The target is a UPF0033 domain-containing protein from Alphaproteobacteria.

Target sequence: MNNAVKDNKGHKTDFYIDITNEVCPLTFVKTKLLIESMQSGQTAEVRLQGREPIENVPRSLKDHGHGILSFEPDDPSQPADGIHRLIVKKA

Starting minibinder sequence: SMLAREIVDVFEDAVRSPAERTARKAAELYKELEREGKEGYLELMREAIEFFSPEMQRFFRRYLQ

This is the structural model for those sequences.
Amino acid sequence: MNNAVKDNKGHKTDFYIDITNEVCPLTFVKTKLLIESMQSGQTAEVRLQGREPIENVPRSLKDHGHGILSFEPDDPSQPADGIHRLIVKKA
Amino acid sequence: SMLAREIVDVFEDAVRSPAERTARKAAELYKELEREGKEGYLELMREAIEFFSPEMQRFFRRYLQ
């Protein structure tokens, strides 16, 4: 069964987390704990929204050496602080 | 892991109910992790604490002593 279609709307990742209903610092806390549980080279899709998480989560991951493979709005017609899909690769 | 869940739980409590009691709970977990040498988790907790109000940060520091 191909669960990648369900996970990432055209991207296949090893892990998935939805933090759209979280507030900082729980946004990056939960994301970083997921990444810590992964192996080097594995990928995760992170779904997030809001001005603070959109700025803080990708920056924190990049600052710790992880690869940001993609960071795009889920729906470009929505506000700039709407839902985004972040694809990260664990260093 | 059980430690990761504990970290989430103490910060969920502190976000939901900012108070001396919830800050103390997080600080107590921090000291436990310090005794166990869990530096990665300690760095994460220090980063998270910076997002709280000055009052909450003062409470955290009080119990980290």

Nothing here rests on binding measurements; every structure and every outcome is a computed prediction.

Once A48->Y is introduced, the binder is predicted to hold the target much more loosely. In the starting design, A48 on the binder's third helix rests against target P25 and F28. With tyrosine there, the binder cannot be placed on the target with confidence. A likely explanation is that a space suited to a methyl group cannot take an aromatic ring. The starting sequence remains the working design.

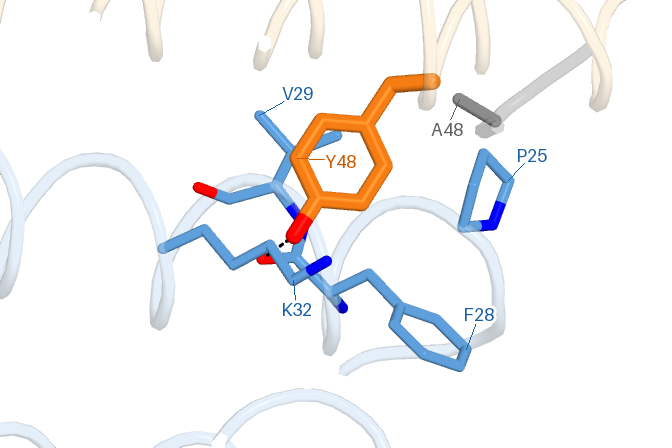
A48->Y, with the old side chain in gray, the new one in orange, and target P25, F28, V29 and K32 in blue. Each close-up shows one of several predicted models, with close polar atoms joined by dashes; the text follows the consensus of the predictions, so the two can differ.

L44->S is expected to render the binder less potent than the working design. L44, also on helix 3, lies against target F28, V29, K32 and L33. The serine variant adopts a different pose, in which S44 touches target V23 and L26 and hydrogen bonds to the backbone of V23, C24 and L26. A small polar group probably cannot anchor the helix on the original, largely nonpolar patch. Leucine stays.

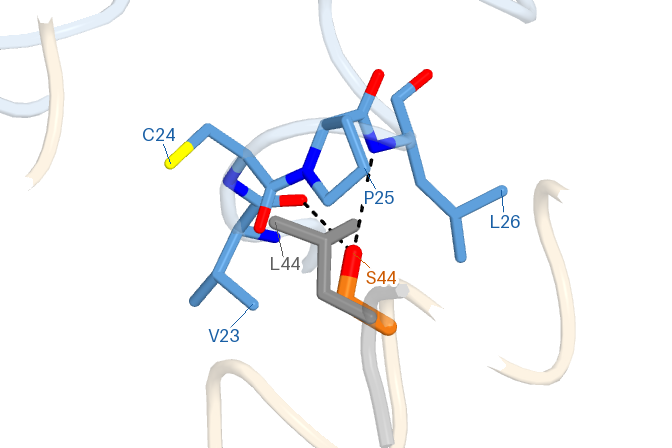
L44->S beside target V23, C24, P25 and L26, with the old binder superimposed on the new pose.

The next change is I7->W, and the computed outcome is a steep decline in binding. I7, on the binder's first helix, makes a hydrophobic contact with target L33. The tryptophan variant has no reliable bound arrangement, which suggests that the broad indole ring does not fit where the compact isoleucine does. The substitution is dropped.

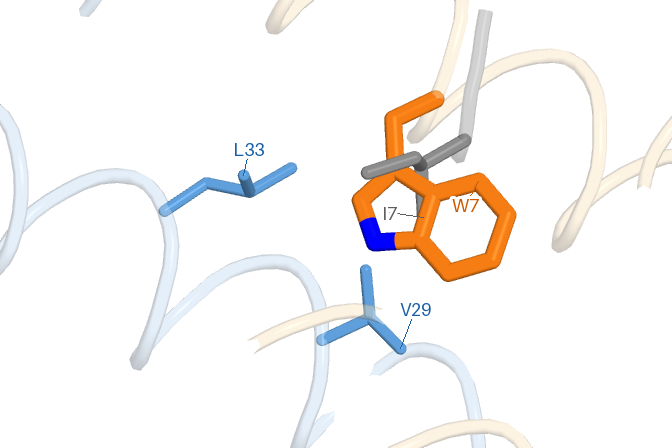
I7->W with target V29 and L33.

With I7->Y, predicted affinity for the target decreases sharply. Again, a defined contact with target L33 gives way to an uncertain placement of the whole binder. Tyrosine is smaller than tryptophan but still has a rigid, flat ring, so the position seems poorly suited to large aromatics. The working design keeps I7.

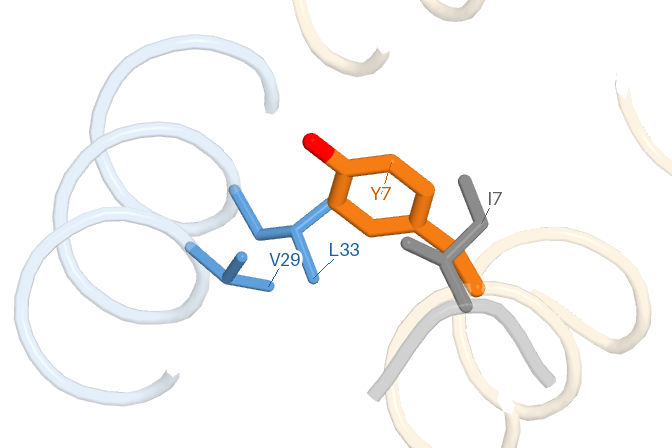
I7->Y with target V29 and L33.

One would expect the F52->M variant to bind about as tightly as the working design. F52, in a binder loop, leans on target P25, which methionine only grazes. Binder F11 picks up target P25 and V29, while binder L44 loses target F28 and binder E47 loses its salt bridge to target K32. Binder E12 also no longer lies near the like charge of target E22. These gains and losses may cancel, and F52 is retained.

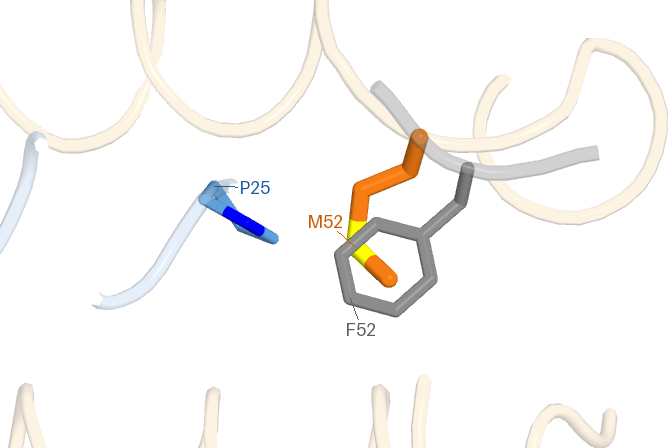
F52->M next to target P25.

The binder with A48->V is predicted to be a much weaker hit than the working design. Valine keeps alanine's contacts with target P25 and F28 and adds V29, but binder L44 loses its hold on target F28 and V29. The branched side chain may prop helix 3 away from the surface, so that a local gain costs a neighbor its fit. Alanine stays.

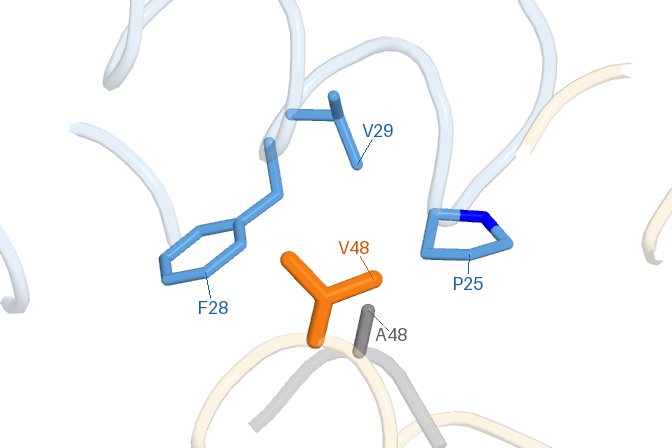
A48->V among target P25, F28 and V29.

Once L44->I is introduced, the binder is predicted to hold the target much more tightly. Isoleucine retains leucine's contacts with target V29, K32 and L33 but gives up F28, and binder V15 eases off target L26. The contacts alone do not explain the gain. The two side chains are the same size, and isoleucine's branch nearer the backbone may simply match this surface better. The variant becomes the working design.

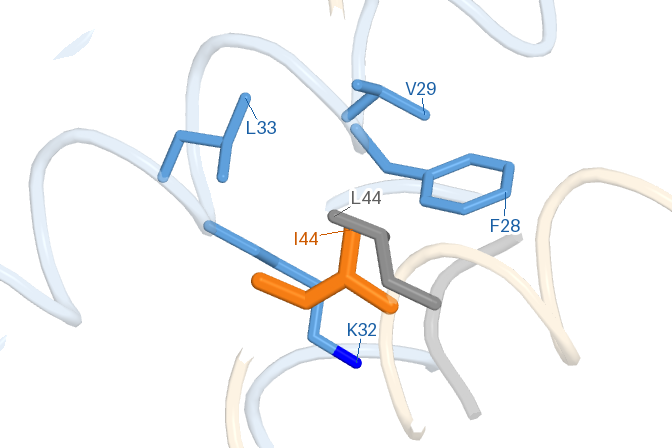
L44->I against target F28, V29, K32 and L33.

E6->M is expected to leave the binder about as potent as the working design. Neither glutamate nor methionine at this helix 1 position makes a lasting contact with the target, which is probably why removing the charge matters so little. E6 is kept.

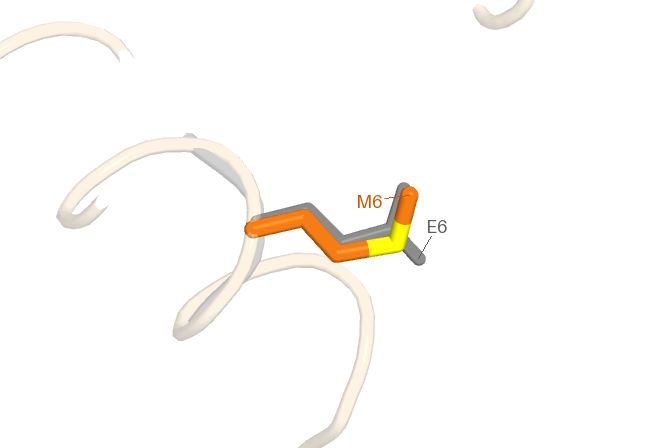
E6->M, with no target residue near enough to be drawn.

The binder next receives E47->S, and the modelled result is a large decline in binding. From helix 3, E47 lies along target F28, forms a salt bridge with K32 and hydrogen bonds to S60. Serine sustains none of these, presumably because it is short and uncharged. Binder A48 also loses target F28, and binder F51 loses target N56. Glutamate remains in place.

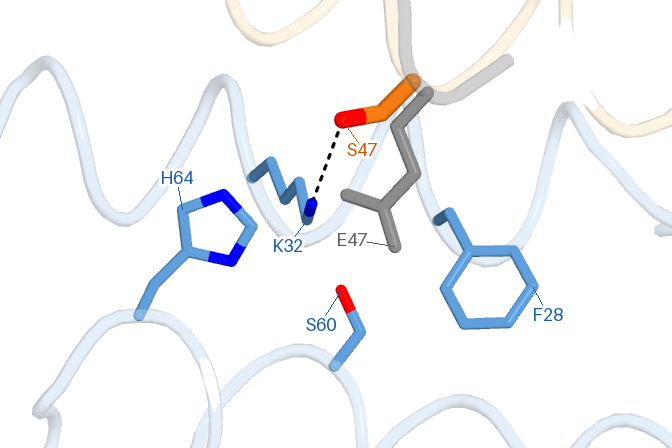
E47->S with target F28, K32, S60 and H64.

In the case of V15->I, affinity is predicted to stay put. V15 on helix 1 only brushes target V23, P25 and L26, whereas the larger isoleucine settles against them. Meanwhile, binder F51 and F52 lose their respective contacts with target N56 and P25, which may offset the closer fit. The working design is unchanged.

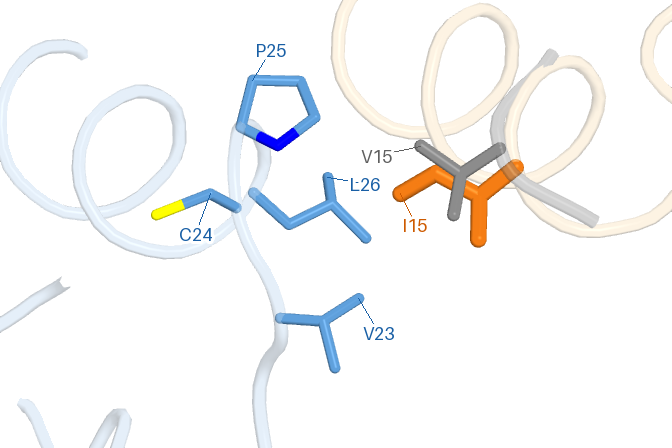
V15->I beside target V23, C24, P25 and L26.

One would expect the F51->W variant to bind more tightly than the working design. At the end of helix 3, F51 covers target C24, P25, F28 and N56; tryptophan keeps these and extends to E52. On helix 1, binder F11 now meets target L26 and binder V15 meets target V23 and L26, although binder F52 leaves target P25. The larger ring plausibly fills this site more completely. W51 joins I44 in the working design.

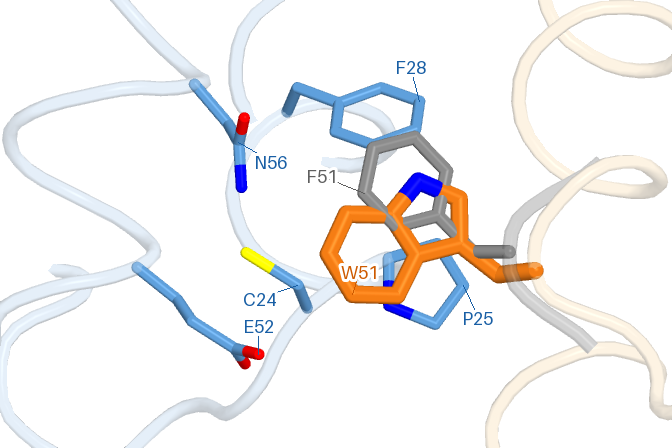
F51->W with target C24, P25, F28, E52 and N56.

The binder with I44->L is computed to be a far weaker hit than the working design. Restoring leucine adds target F28 to the contacts with V29, K32 and L33, while binder F11 loses target L26 and binder V15 loses target V23. The predicted preference for isoleucine thus holds with either aromatic residue at binder position 51, and shape appears to matter more than touching an extra residue. I44 stays.

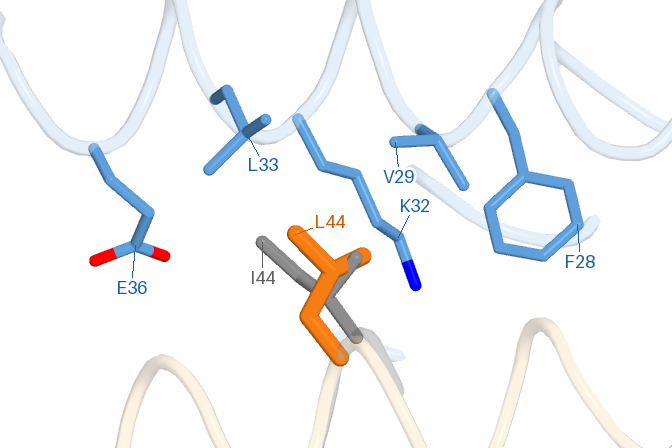
I44->L against target F28, V29, K32, L33 and E36.

Once A48->I is introduced, the binder is expected to hold the target far more loosely. Alanine's fit against target P25 and F28 is replaced by a complex too uncertain to interpret. Together with the tyrosine and valine variants, this points to a size limit that hydrophobicity cannot make up for. A48 is retained.

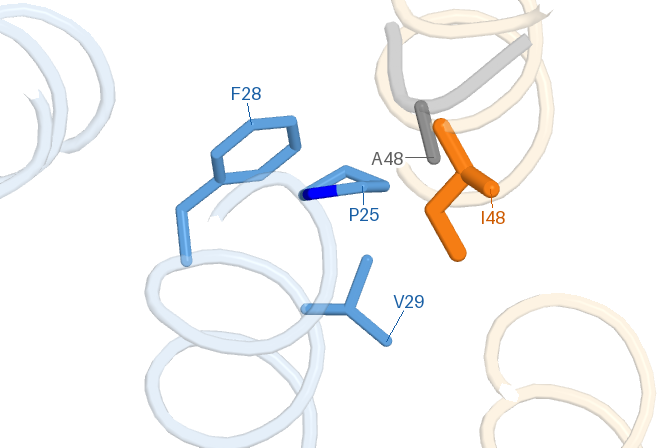
A48->I near target P25, F28 and V29, with the variant superimposed on the earlier design's pose.

E47->L is predicted to render the binder less potent than the working design. Leucine still reaches target F28 and K32, but it can form neither the salt bridge to K32 nor the hydrogen bond to S60. Binder F11 and V15 also lose target L26. The penalty is milder than serine's in the earlier working design, suggesting that glutamate's reach and its carboxylate both contribute. E47 is kept.

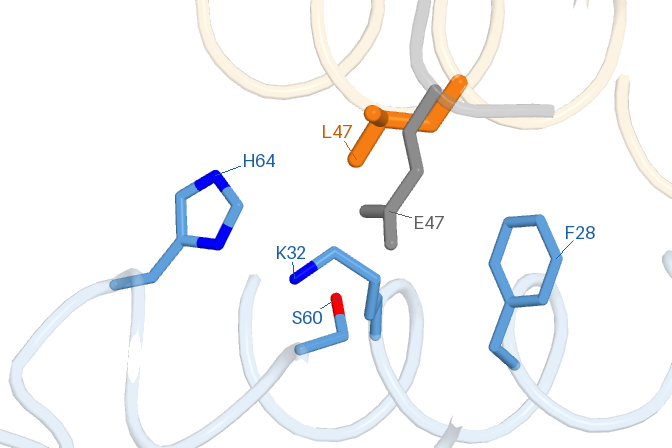
E47->L with target F28, K32, S60 and H64.

The substitution V15->R is made, and predicted binding is essentially unchanged. In the working design, valine touches target V23 and L26; arginine merely skims V23, while binder F11 gains target P25. That a long, charged residue can stand in for valine suggests that this position lies at the rim of the interface. It is not carried forward.

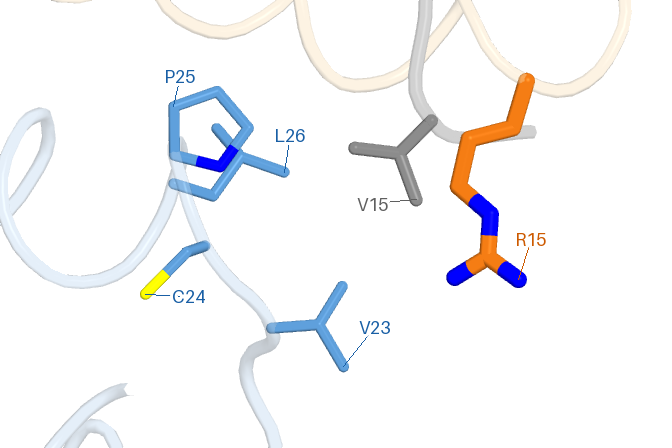
V15->R beside target V23, C24, P25 and L26.

With G40->K, modelled affinity stays about level. Glycine on helix 3 scarcely reaches target E36, whereas lysine lies against it. The charges are complementary, but no salt bridge appears, and a flexible side chain open to water may gain little from proximity alone. The working design keeps G40.

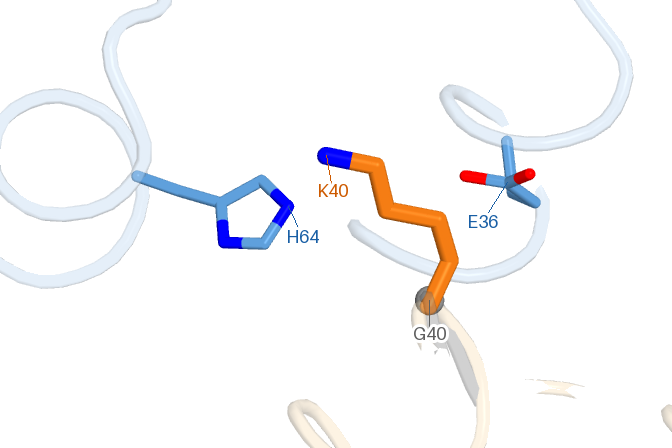
G40->K with target E36 and H64.

One would expect the V15->M variant to bind about as tightly as the working design. Methionine keeps target L26 and trades V23 for P25, while binder F11 loses target L26 and binder A48 loses target F28. As with isoleucine and arginine, the contacts seem to rearrange without net benefit, and valine stays.

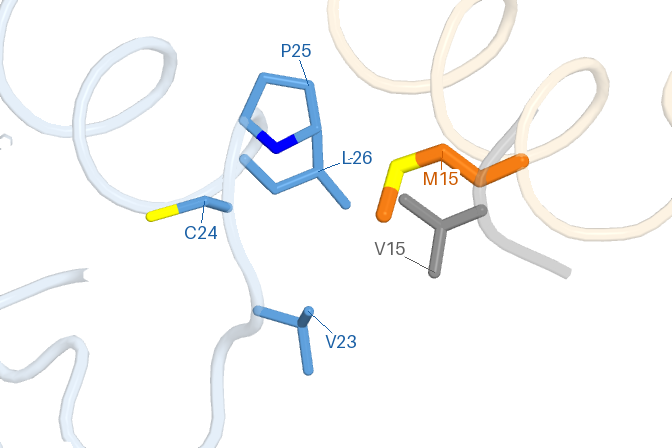
V15->M beside target V23, C24, P25 and L26.

The binder with I44->N is predicted to be a much weaker hit than the working design. Isoleucine nestles among target V29, K32 and L33, but the asparagine variant yields no trustworthy binding mode. Its amide is probably costly to strip of water against so nonpolar a patch, in keeping with the serine result. The substitution is discarded.

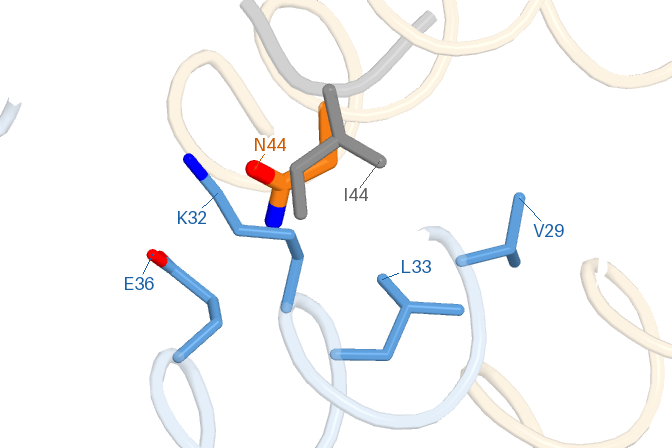
I44->N with target V29, K32, L33 and E36.

The best design overall is L44->I/F51->W, which has a confidently modelled interface and is predicted to bind far better than the starting design.

Final sequence: SMLAREIVDVFEDAVRSPAERTARKAAELYKELEREGKEGYLEIMREAIEWFSPEMQRFFRRYLQ

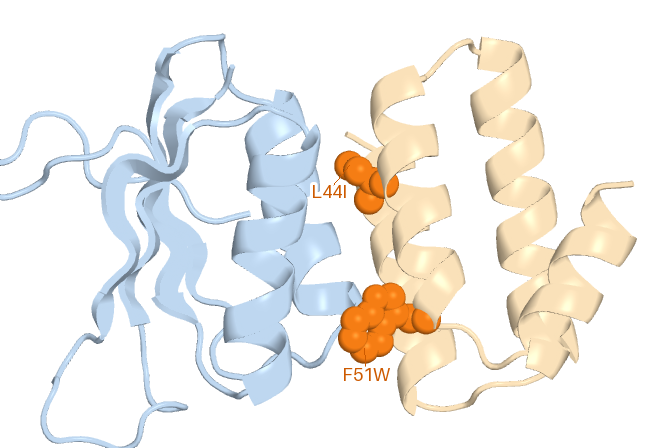
The final complex, with the target in pale blue, the binder in pale orange, and the side chains introduced by L44->I/F51->W as orange spheres.

Against this target, the predictions favor a closely fitted helix 3. Binder position 44 does best with isoleucine against target V29, K32 and L33; polar residues fare poorly, and even leucine falls well short. Position 47 favors glutamate, which can lie along target F28 while pairing with K32 and S60. Position 48 favors the small alanine against target P25 and F28, since every larger residue tried is heavily penalized. Position 51 has room for bulk, and tryptophan there spans target C24, P25, F28, E52 and N56.

On helix 1, the predictions favor keeping I7 against target L33. Binder E12 forms a salt bridge with target K30, though no variant tests its worth. The substitutions tried at binder positions 6, 15, 40 and 52 make little predicted difference, even when they add contact. The changes to avoid are large aromatics at position 7, leucine or polar side chains at 44, loss of the glutamate at 47, and added bulk at 48.